Side-chain swaps in a nanobody against a Myroides carrier domain-containing protein

The target is a carrier domain-containing protein from Myroides, or possibly one domain of it: MQLVRQLEKDFQLSVASDLIFNAQTAEELVVETQFFLEKVAVNTPAKFSSLLYRIDVAEADINNLQAGNLAEYLEQVTFLVLKREFQKVYIRNTL

The starting nanobody, numbered sequentially along its chain, is: QVQLQESGGGLVQPGGSLRLSCAASGTISDLDVMGWYRQAPGKERELVASIFPPGVTNYAESVEGRFTISRDNVKNTLYLQMNSLKPEDTAMYYCRDEFSGSWGQGTQVTVSS

Predicted starting complex, target first:
Amino acid sequence: MQLVRQLEKDFQLSVASDLIFNAQTAEELVVETQFFLEKVAVNTPAKFSSLLYRIDVAEADINNLQAGNLAEYLEQVTFLVLKREFQKVYIRNTL
Amino acid sequence: QVQLQESGGGLVQPGGSLRLSCAASGTISDLDVMGWYRQAPGKERELVASIFPPGVTNYAESVEGRFTISRDNVKNTLYLQMNSLKPEDTAMYYCRDEFSGSWGQGTQVTVSS
């Protein structure tokens, strides 16, 4: 799945070179992406910042988030990450 | 490049309060995470609090409910409000710009019993 490979590339470059996604469904991908983002944000915020820049999440979208706690924040960031990664794959496939 | 300078440390009695400031100069990204760390003698530097854009916070369990991280984007300053201080909070406190990896020089907090 091209989306999973795009996510792996970006997470490997910013977080850990051996990081692997195992998701086989869209629902699993959402859950797995959020799991990795939570680990990174809590344990290594420097890598979280680097990852968001690498994925190229729009600053306006981040600044417009409304979340009362970290879990809500990361759930919304997960969808922004998946949206941007999907756009990268879509653009690559449409010349 | 980001340069960081902490201030506001000092000597305080148990149960007291201090407010640390971290003045930042240079370019800071809107996606940047800022953090406060501390290092007690003989221990590793540990993350105390983080603030994620646009303002979501996270705290170490040991300080939850007592410390508050905040950010003033107009003044380009990070704060740590420390209440109900305990002797185990004694440490050198550092601010960090997580994207650039920049550290301040540190400010000493000493809580004497």

All structures and effects on binding are computed, not measured, and reflect how a structure prediction model judges the interface.

1. The first trial makes the swap F52W in CDR2 of the starting design, which serves as the template. Binder F52 rests against target A41, F48, L70 and Y73. The swap is predicted to be strongly deleterious, and no reliable binding pose emerges. Tryptophan is also aromatic, but its double ring may be too large for this mostly nonpolar site.

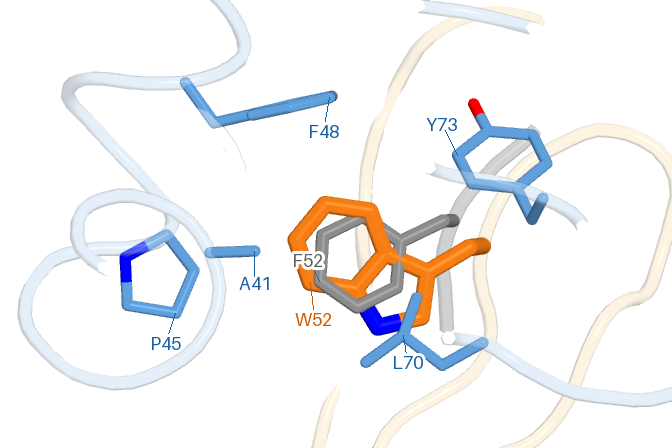
F52W beside target A41, P45, F48, L70 and Y73, with the old side chain gray, the new one orange and target residues blue. These views use one predicted model apiece and draw its polar contacts as dashes; a bond that most other predictions lack is treated as absent in the text.

2. V33I alters a CDR1 residue whose backbone hydrogen-bonds to target S49. This swap is predicted to be beneficial and enters the template. I33 lies against target F48 and S49, so its extra carbon probably adds nonpolar packing. Binder P53 loses contact with target I62, but binder D30 also draws away from target E59, which may ease repulsion between the two acids.

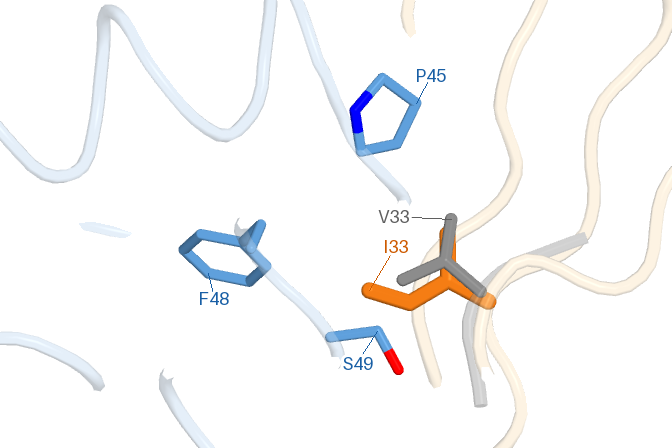
V33I with target P45, F48 and S49.

3. In CDR2, N58F replaces an asparagine that touches target L70. The predicted effect is strongly deleterious, and the template stands. F58 keeps the L70 contact and also reaches target V42, so the contacts do not explain the loss.

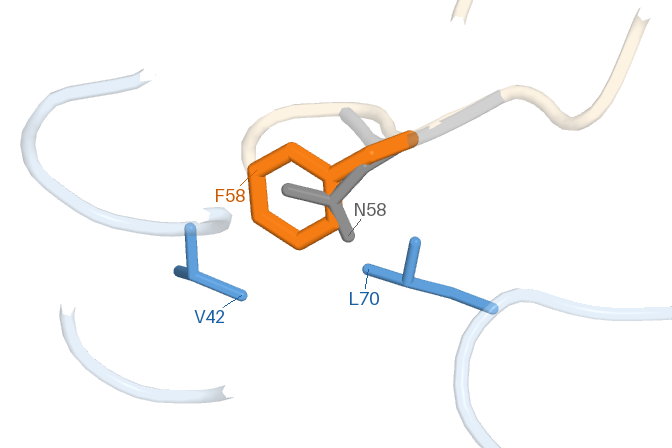
N58F with target V42 and L70.

4. I33K puts lysine where the template's isoleucine meets target F48 and S49. It is predicted to be highly deleterious, leaving the binder without a dependable pose. A site that accepts valine and isoleucine probably offers little to compensate for burying a charged amine.

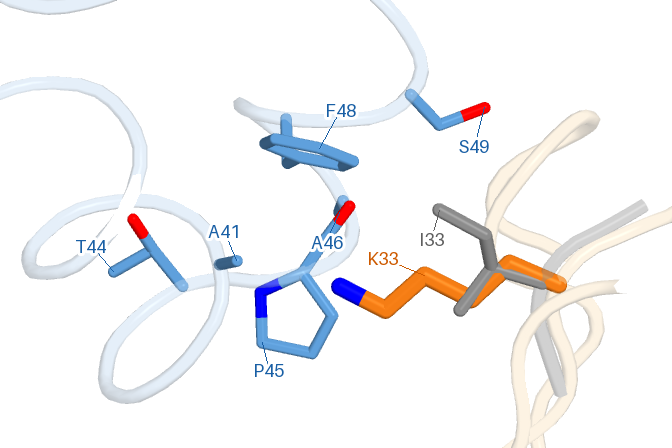
I33K overlaid on the template's pose, with target A41, T44, P45, A46, F48 and S49.

5. F52V shortens the binder side chain that contacts target A41, F48, L70 and Y73. A large deleterious effect is predicted, and the model cannot place the binder with confidence. Valine is hydrophobic but likely too short to span these residues.

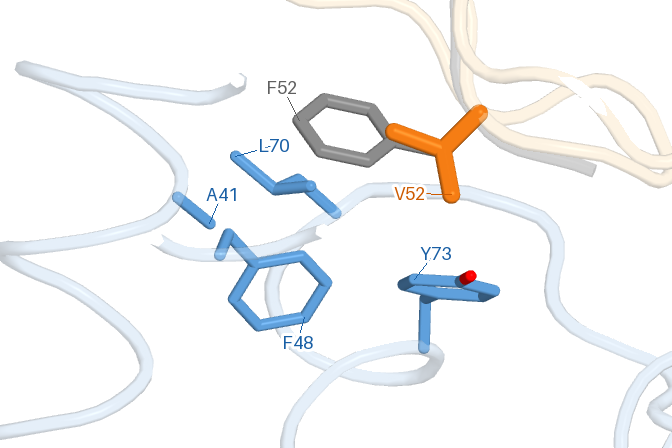
F52V overlaid on the template's pose, with target A41, F48, L70 and Y73.

6. In CDR3, E98V replaces a glutamate that lies against target P45 and A46 and hydrogen-bonds to the A46 backbone. The swap is predicted to be severely deleterious, with no trustworthy pose. Near the start of a helix, backbone NH groups often lack partners; glutamate may supply one here, which a valine side chain cannot do.

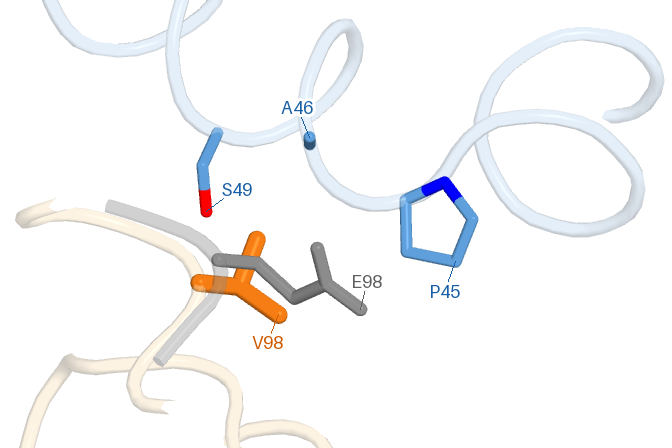
E98V with target P45, A46 and S49.

7. L31P changes a CDR1 leucine that contacts target E59 and N63. The prediction is beneficial, and P31 joins I33 in the template. Proline only grazes those two residues, so new packing does not account for the gain. Its ring restricts the backbone and may hold the loop in a suitable shape.

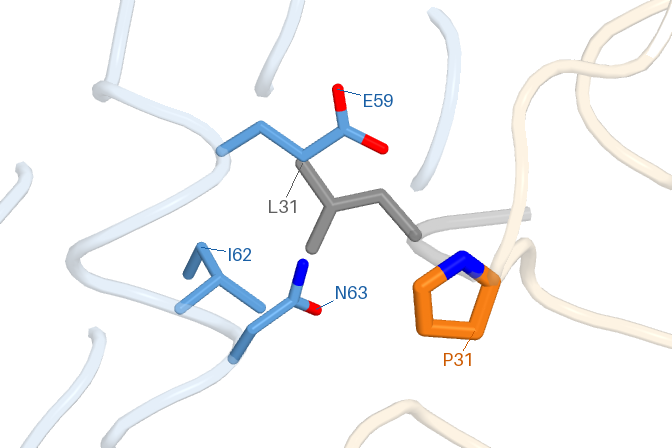
L31P with target E59, I62 and N63.

8. F52N+V56S makes two CDR2 positions polar. In the template, F52 touches target A41, P45, F48, L70 and Y73, while V56 touches target A67, L70 and Y73. Together the swaps are predicted to be strongly deleterious, and no reliable pose is found. Both remove nonpolar cover from L70 and Y73, a plausible cause, though their shares cannot be separated.

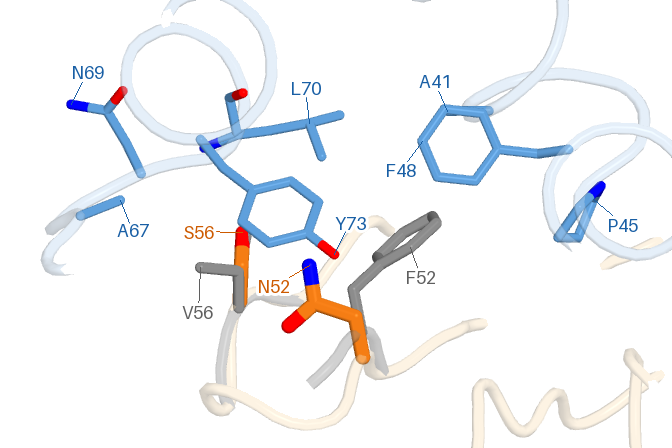
F52N+V56S overlaid on the template's pose, with target A41, P45, F48, A67, N69, L70 and Y73.

9. F52L exchanges the ring lying against target A41, P45, F48, L70 and Y73 for a branched aliphatic chain. It is predicted to be deleterious by a wide margin. L52 retains only F48 and Y73. Binder P53 regains target I62 and binder N58 hydrogen-bonds to the backbone of target V42, but these do not compensate. The site appears to need phenylalanine's shape as well as its hydrophobicity.

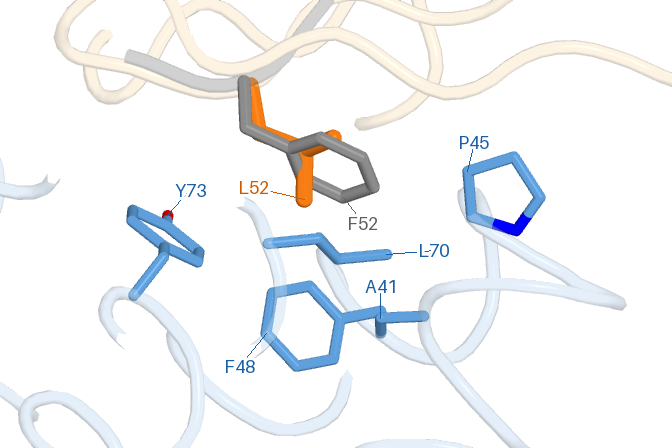
F52L with target A41, P45, F48, L70 and Y73.

10. P53V+F99L alters CDR2 and CDR3 together. The backbone of binder P53 hydrogen-bonds to target Y73, and binder F99 leans on target Y53. The pair is predicted to be deleterious and is not kept. V53 touches Y73 without the hydrogen bond, L99 meets target S49 and Y53, and binder V56 picks up target N69. Loss of the bond, of proline's rigidity or of the aromatic pairing could each be responsible.

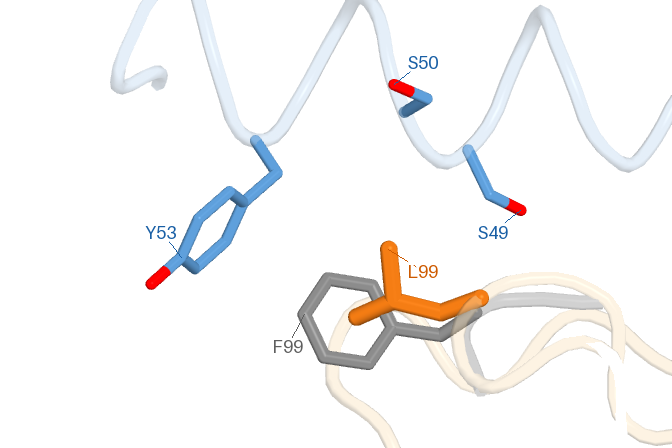
F99L with target S49, S50 and Y53.

11. V56D places an acid where the binder's valine meets target A67, L70 and Y73. The predicted outcome is strongly deleterious. The binder adopts a different pose, in which D56 has no consistent contact with the target. A carboxylate is costly to strip of water, which probably makes it a poor partner for this nonpolar patch.

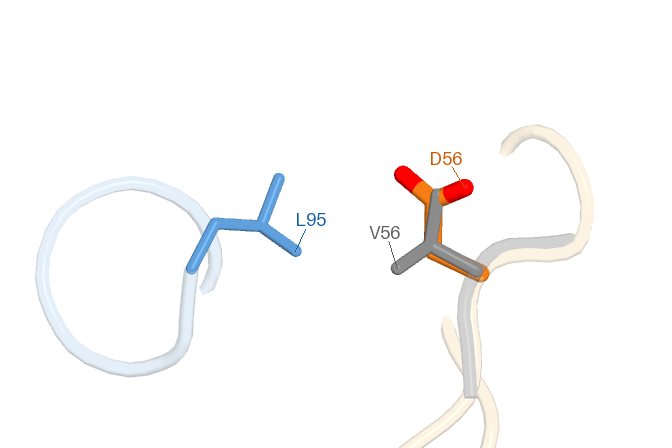
V56D near target L95, with the template overlaid on the variant's pose.

12. N58F is now made in the template carrying P31, where N58 still touches target L70. The swap is predicted to be deleterious, though less so than in trial 3. F58 again contacts target V42 and L70, and again the contacts give no reason. Covering more hydrophobic surface does not guarantee a better design.

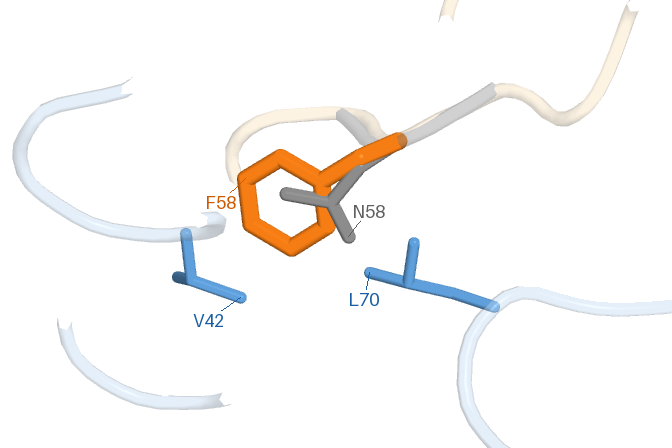
N58F with target V42 and L70.

13. F52R brings a long, positive side chain to the position bordered by target A41, P45, F48, L70 and Y73. The model predicts a highly deleterious effect and settles on no convincing pose. Arginine probably neither reproduces the ring's fit nor finds a partner for its charge among these residues.

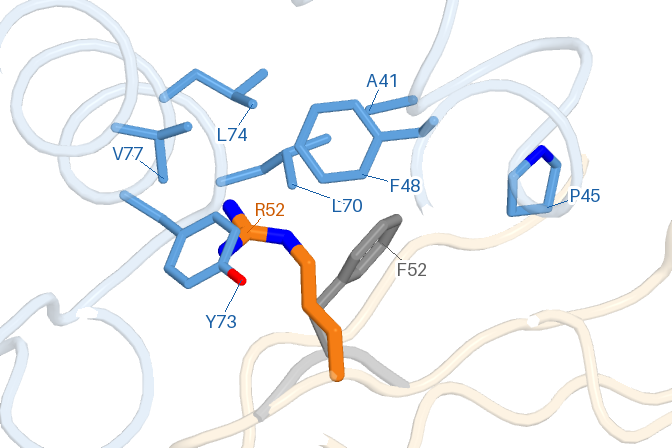
F52R overlaid on the template's pose, with target A41, P45, F48, L70, Y73, L74 and V77.

14. P53K+N58R adds two positive charges to CDR2, where P53 makes a backbone hydrogen bond to target Y73 and N58 touches target L70. The combination is predicted to be strongly deleterious. The binder moves to another pose, with K53 against target V31. R58 there contacts target Q24 and E28, forms a salt bridge with E28 and hydrogen-bonds to the backbone of target N22. These contacts apparently cannot replace the original interface, and neither swap can be blamed individually.

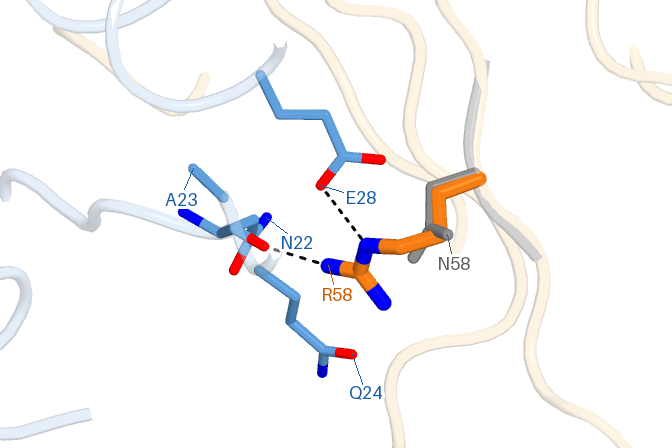
N58R with target N22, A23, Q24 and E28, the template overlaid on the variant's pose.

15. R96K exchanges one basic residue for another at a CDR3 position that only brushes target A46. It is predicted to be neutral, and the template keeps R96. K96 makes the same faint contact, as might be expected of a charge-preserving swap at the margin of the interface.

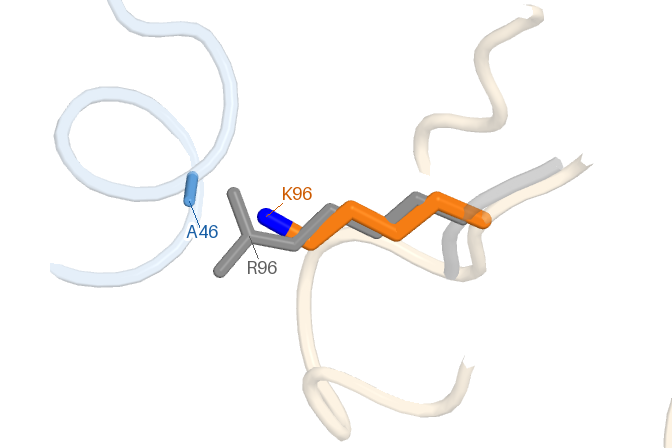
R96K with target A46.

16. D30W+N58R replaces a CDR1 aspartate that hardly reaches target E59 and the CDR2 asparagine beside target L70. The pair is predicted to be beneficial, and both swaps enter the template. W30 lies across target V57, A58, E59 and I62, binder P31 now meets target S49, L52 and Y53, and R58 keeps the L70 contact. The new contacts suggest that a broad, uncharged ring seats CDR1 better than an acid does, but neither swap is tested alone. Since R58 is accommodated here, P53K may be the more disruptive half of trial 14.

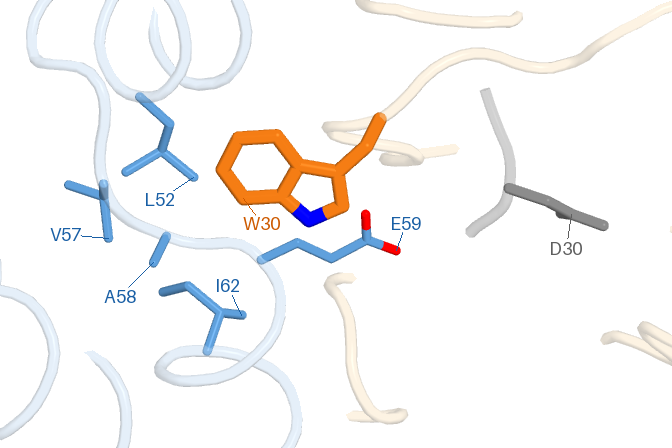
D30W with target L52, V57, A58, E59 and I62, the template overlaid on the variant's pose.

The best design overall carries D30W+L31P+V33I+N58R. Its interface is modelled with confidence and is predicted to be far better than that of the starting design.

Its sequence is: QVQLQESGGGLVQPGGSLRLSCAASGTISWPDIMGWYRQAPGKERELVASIFPPGVTRYAESVEGRFTISRDNVKNTLYLQMNSLKPEDTAMYYCRDEFSGSWGQGTQVTVSS

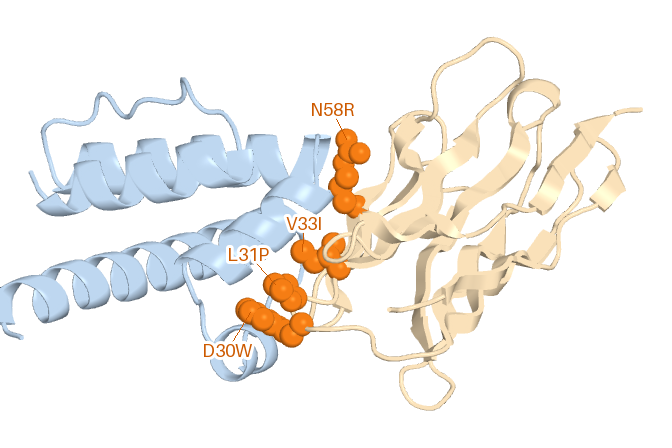
The whole final complex, with the target pale blue, the binder pale orange and side chains that differ from the start as orange spheres.

Against this target, the predictions favor a closely fitted, largely nonpolar interface. Its clearest requirement is phenylalanine at binder position 52, against target A41, F48, L70 and Y73; larger, smaller and charged replacements all fare much worse. Nearby, the favored binder has a small hydrophobic V56 on target L70 and Y73, and isoleucine at 33 on target F48 and S49. In CDR3, it keeps E98 to hydrogen-bond with the backbone of target A46, while position 96 accepts either arginine or lysine.

In CDR1, the predictions favor proline at 31. Tryptophan at 30, covering target V57 to E59 and I62, is supported only jointly with arginine at 58. Likewise, the case for keeping binder P53 against target Y73 and binder F99 against target Y53 rests on paired swaps. The changes to avoid, by these predictions, are lysine at 33, aspartate at 56, phenylalanine at 58, valine at 98 and any of the tested departures from F52.